Designing a minibinder against a RelE/ParE family toxin

The target is a type II toxin-antitoxin system RelE/ParE family toxin from Armatimonadota.

Target sequence: MRSIVRTDEFERELLLIEPDVARSDEFLEGVEWLLSRDPVAGLQLNNRVWSLDTSEFALIEPLTVYYTFDDKRVWLLAIRRPIERPED

Starting binder: QEFEEFENPEEEIEYLILLIKIADEVAKREGRDEHDVIIILSQNFDEYAKIYQENGVEALIKKIFN

Predicted structure:
Amino acid sequence: MRSIVRTDEFERELLLIEPDVARSDEFLEGVEWLLSRDPVAGLQLNNRVWSLDTSEFALIEPLTVYYTFDDKRVWLLAIRRPIERPED
Amino acid sequence: QEFEEFENPEEEIEYLILLIKIADEVAKREGRDEHDVIIILSQNFDEYAKIYQENGVEALIKKIFN
């Protein structure tokens, strides 16, 4: 299992989206559980950057997490709301 | 398959964070999906990494937005 590293930028962005610590901790627990075990679960965008769509976490707000990893660690780089897609 | 542009993982992480922030700004300005912008910027990933490493953040931003 890989260790999770929360970058300052990721933490700042998450706080802006979900300021309630209990709710953000619950969200992170799900993301970190998955990525520490299976970092290839997301969508690879380039050689280093991956995106995880969290909509599969039924009780967690559907956010996009950008991350990268090596054999020891996963870095959480950024987080976004999926509202930038007006067309469905 | 191994990407060797960065010897220092902290520097690579800062570069990746910056690239995603630039992609967010480009996506907003052009009305595009941020995933698509990251993919497009990645076509020049090595060149941009060199500019970042050799000339810093401001030079990279100028290169991408000029």
């Amino acid at each position: 299992m890989r260790s999770i590293v929360r970058t300052d930028e990721f933490e700042r962005e998450l706080l802006l989206i979900e300021p309630d610590v209990a709710r953000s901790d619950e969200f992170l627990e799900g993301v970190e559980w998955l990525l520490s075990r299976d970092p290839v679960a997301g969508l690879q965008l380039n050689n280093r950057v991956w995106s995880l769509d969290t909509s599969e976490f039924a009780l967690i707000e559907p956010l996009t997490v950008y991350y990268t990893f090596d054999d020891k660690r996963v870095w959480l780089l950024a987080i976004r709301r999926p509202i930038e897609r007006p067309e469905d | 398959q191994e990407f060797e542009e960065f010897e220092n993982p902290e520097e690579e992480i800062e570069y990746l964070i910056l690239l995603i922030k630039i992609a967010d700004e480009v996506a907003k300005r052009e009305g595009r999906d941020e995933h698509d912008v990251i993919i497009i910027l990645s076509q020049n990933f090595d060149e941009y990494a060199k500019i970042y490493q050799e000339n810093g953040v401001e030079a990279l931003i100028k290169k991408i937005f000029n």

All structures and binding changes here are computed, not measured.

Step 1. D24L leaves computed binding about level. On the binder's first helix, leucine keeps the aspartate's contact with target R80 and also reaches target Y66, but binder K21 loses its salt bridge to target E9. Gain and loss may cancel, and the starting design remains the running best.

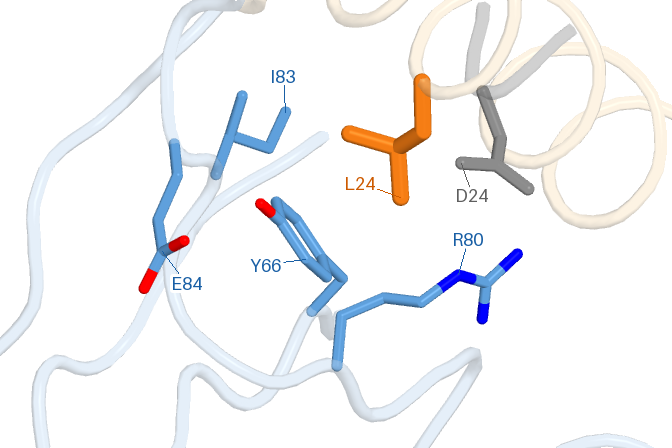
D24L, with the old side chain in gray, the new one in orange, and target residues including Y66 and R80 in blue. The close-ups each come from a single predicted structure, whose polar contacts are dashed; only those that persist from model to model count as bonds in the text.

Step 2. I20Q is predicted to weaken binding sharply and is dropped. The first-helix isoleucine rests against target Y66 and L77, whereas glutamine meets only target R80. The binder shifts, and its I13 and L16 lose some of their packing. A polar amide seems a poor substitute on this hydrophobic patch.

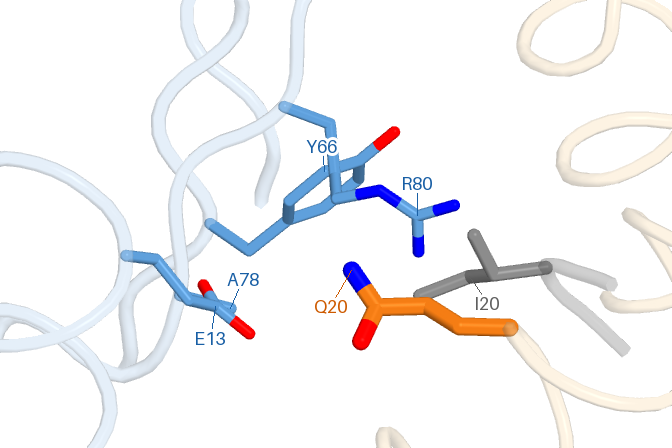
I20Q near target Y66, A78 and R80, with the old binder overlaid on the new pose.

Step 3. I38Q underperforms in silico and is not kept. This second-helix position retains target Y66 but gives up target L45, while binder E34 and H35 lose their hydrogen bonds to target Y66 and S51, respectively. Glutamine may be disturbing its polar neighbours.

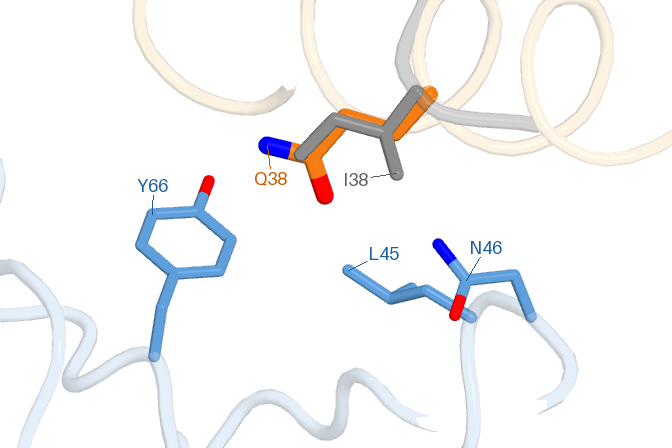
I38Q beside target L45, N46 and Y66.

Step 4. With I38A, the modelled interaction is about as strong as before, and isoleucine stays. Alanine has no lasting target contact, though binder F3 and I20 gain packing elsewhere. Since the isoleucine's contacts can be spared, glutamine's penalty probably comes from what it introduces.

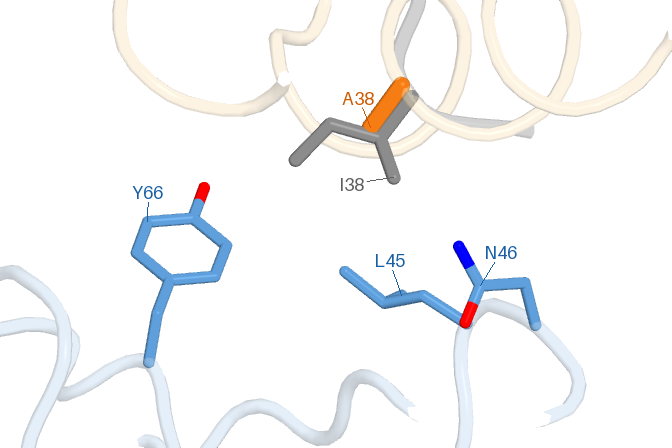
I38A with target L45, N46 and Y66.

Step 5. P9E improves the modelled interface and becomes the running best. Like the proline, this first-helix glutamate lies against target W75, but it adds a salt bridge to target R73. Binder I39 also meets target L45. The new charge pair plausibly outweighs repulsion from nearby target D70.

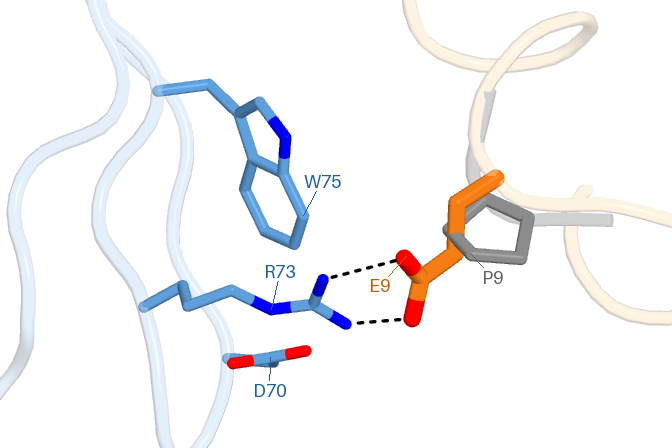
P9E among target D70, R73 and W75.

Step 6. L19T/H35K makes little difference to computed binding and is set aside. Binder L19 only grazes target N46, and threonine has no regular partner. On the second helix, lysine trades the histidine's hydrogen bonds to target S51 and Y66 for a salt bridge to target D53. The separate effects of the replacements are unknown.

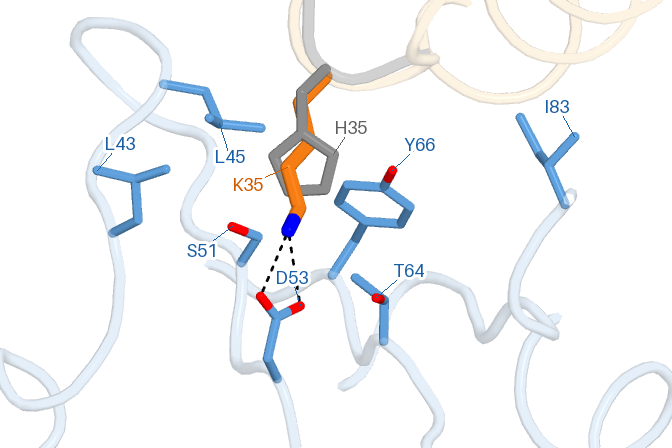
H35K near target L45, S51, D53 and Y66.

Step 7. F45Y performs on a par with the running best in silico and is not adopted. The third-helix phenylalanine leans on target N46, while tyrosine merely brushes target N46 and R48. Its added hydroxyl finds no hydrogen bond across the interface.

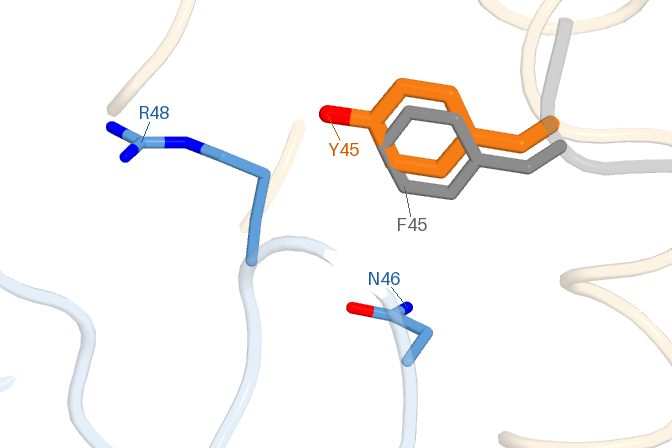
F45Y beside target N46 and R48.

Step 8. F45G leaves the modelled interaction about the same, so phenylalanine remains. Removing the side chain removes its contact with target N46, which suggests that the ring contributes little there.

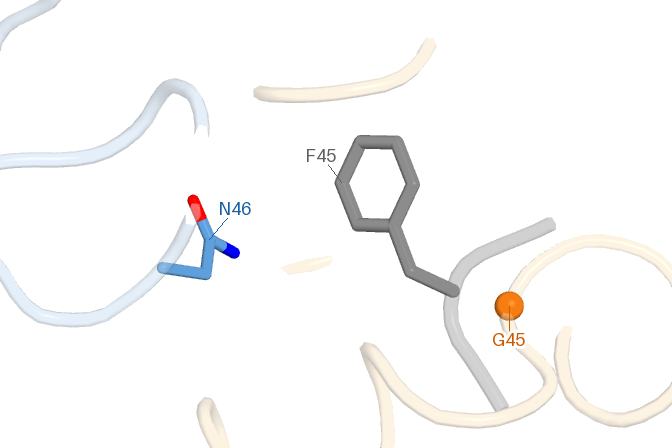
F45G next to target N46.

Step 9. With E34W/I38V, the modelled interface deteriorates greatly, and both second-helix replacements are discarded. Tryptophan still touches target Y66 but loses the glutamate's hydrogen bond to it and the salt bridge to target R80. Valine scarcely reaches target L45 and N46. The tolerance of I38A casts suspicion on tryptophan, although neither replacement is tested alone.

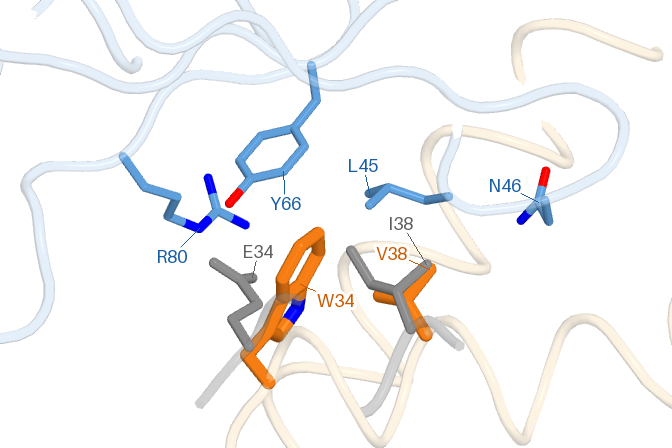
E34W/I38V with target L45, N46, Y66 and R80.

Step 10. E2N raises computed binding and joins P9E in the running best. Neither residue at this loop position holds a contact with the target, and binder D33 and F45 lose their packing against target I83 and N46. The contacts do not explain the gain.

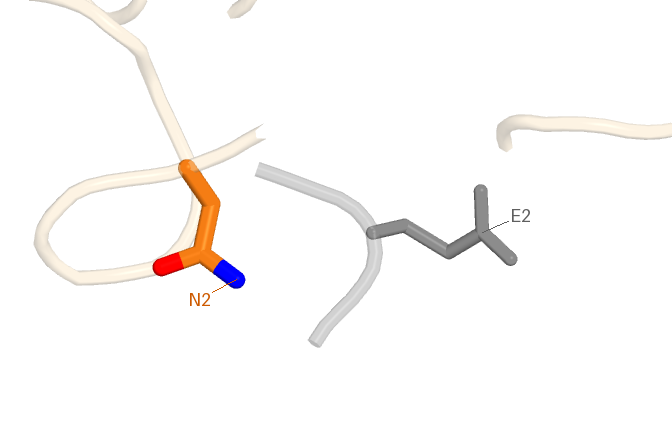
E2N, with the old binder overlaid on the new pose and no target residue close enough to draw.

Step 11. E34I has little effect on predicted binding and is not retained. Isoleucine only skims target Y66, giving up the hydrogen bond there and the salt bridge to target R80, while binder H35 moves its hydrogen bond from target S51 to Y66. The glutamate's bonds thus appear dispensable, and step 9 may instead reflect tryptophan's bulk or its pairing with valine.

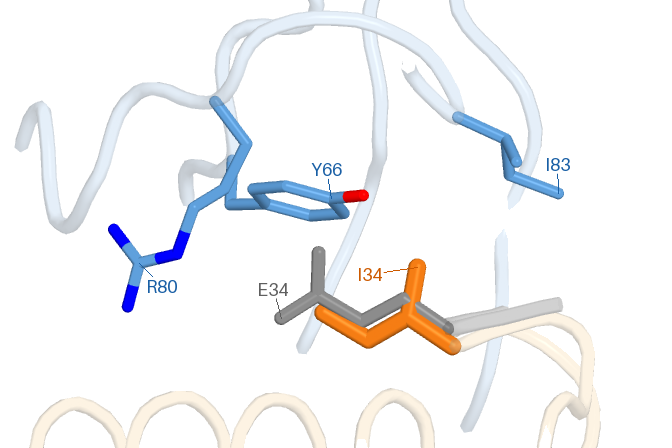
E34I near target Y66, R80 and I83.

Step 12. E12W/R32S makes the modelled interaction weaker and is rejected. On the first helix, tryptophan still lies against target R48 but cannot form the glutamate's salt bridge. Binder loop position 32 has no consistent target contact before or after, so the lost charge pair is the likelier cause.

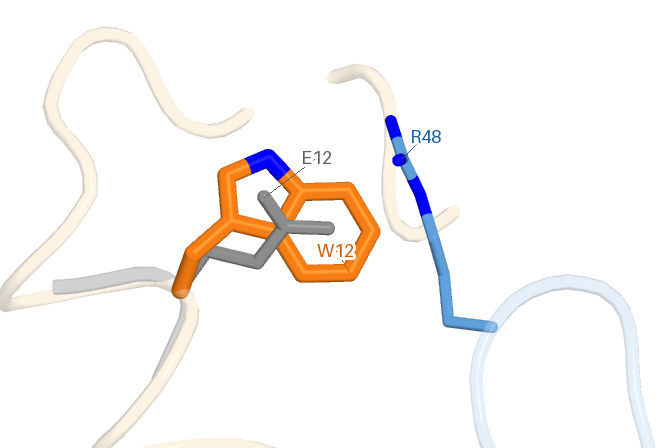
E12W beside target R48.

Step 13. Computed binding holds steady with R32Q, and the running best stands. Neither arginine nor glutamine engages the target from this loop, so the positive charge seems unimportant to the interface.

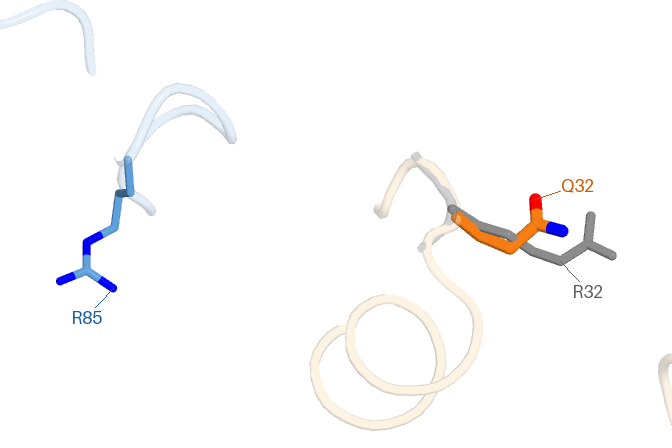
R32Q with target R85.

Step 14. R32I roughly matches the running best in silico and is not carried forward. A hydrophobic side chain finds no stable target partner either. These neutral replacements point further toward E12W as the liability in step 12, though serine itself is not isolated.

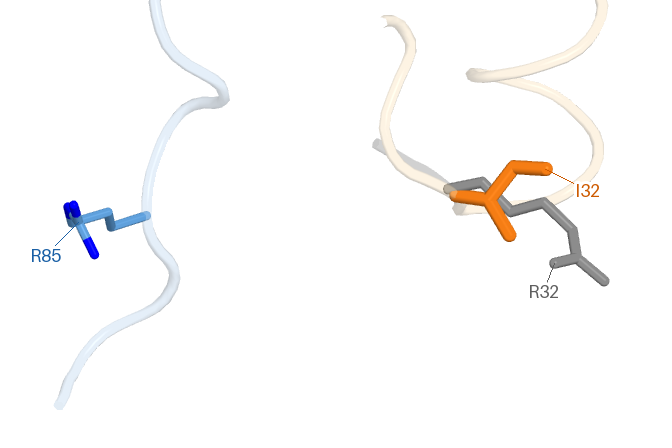
R32I with target R85.

Step 15. E25D/H35K is predicted to strengthen binding, and both replacements enter the running best. First-helix position 25 stays out of steady contact with the target. Lysine keeps the histidine's packing against target L45 and Y66 and exchanges the hydrogen bond to target S51 for a salt bridge to target D53. Binder I20 also gains target A78. The bridge may help, but it forms in step 6 without a net gain, so the credit belongs to the pair.

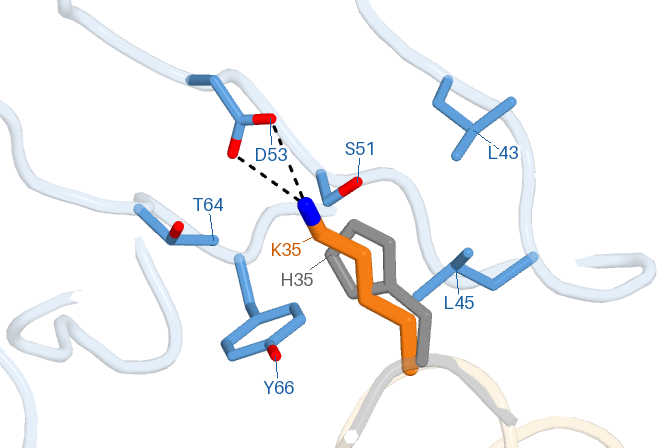
H35K among target L45, S51, D53 and Y66.

Step 16. Computed binding goes down with D24F/I38L, which is dropped. Phenylalanine spreads across target Y66, A78 and R80 but forfeits the salt bridge that the aspartate now makes to R80. Leucine preserves the isoleucine's contacts. Binder I20 loses target Y66 and A78, and binder E34 loses its hydrogen bond, so the ring may be displacing its neighbours, though leucine could also contribute.

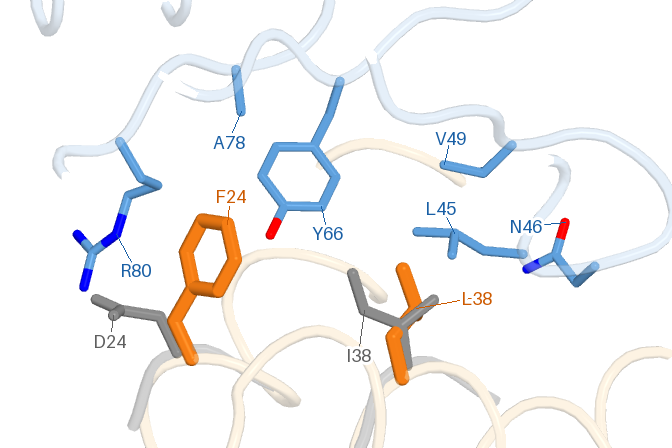
D24F/I38L near target L45, Y66, A78 and R80.

The best design overall comes from step 15, carries E2N/P9E/E25D/H35K, and far outperforms the start in silico, with a confidently predicted interface.

Final binder: QNFEEFENEEEEIEYLILLIKIADDVAKREGRDEKDVIIILSQNFDEYAKIYQENGVEALIKKIFN

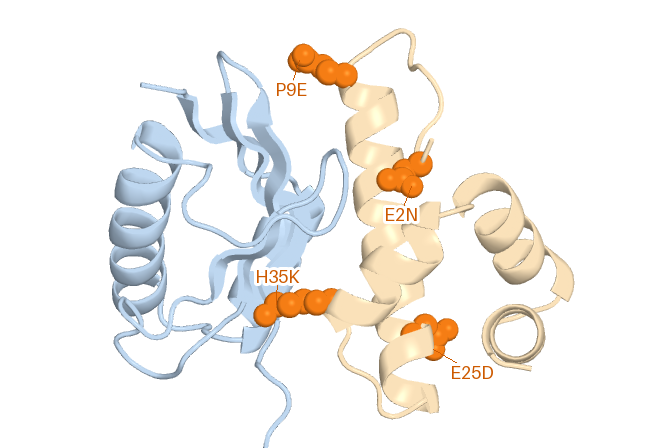
The final complex, with the target in pale blue, the binder in pale orange, and side chains that differ from the start as orange spheres.

Against this target, the predictions favor a hydrophobic first-helix face, with binder I13, L16, I17 and I20 gathered around target L77. Only I20 is probed, and it appears to need a nonpolar side chain. Around that face they favor complementary charges: glutamates at binder positions 9 and 12 for target R73 and R48, and lysine at 35, in company with D25, for target D53. Binder D24 and E34 pair with target R80, although D24L and E34I are each tolerated. Binder positions 32 and 45 are permissive, and 38 accepts alanine. The predictions disfavor glutamine at binder positions 20 and 38 and, on the less certain evidence of paired replacements, large aromatic side chains in place of the acids at 12, 24 and 34.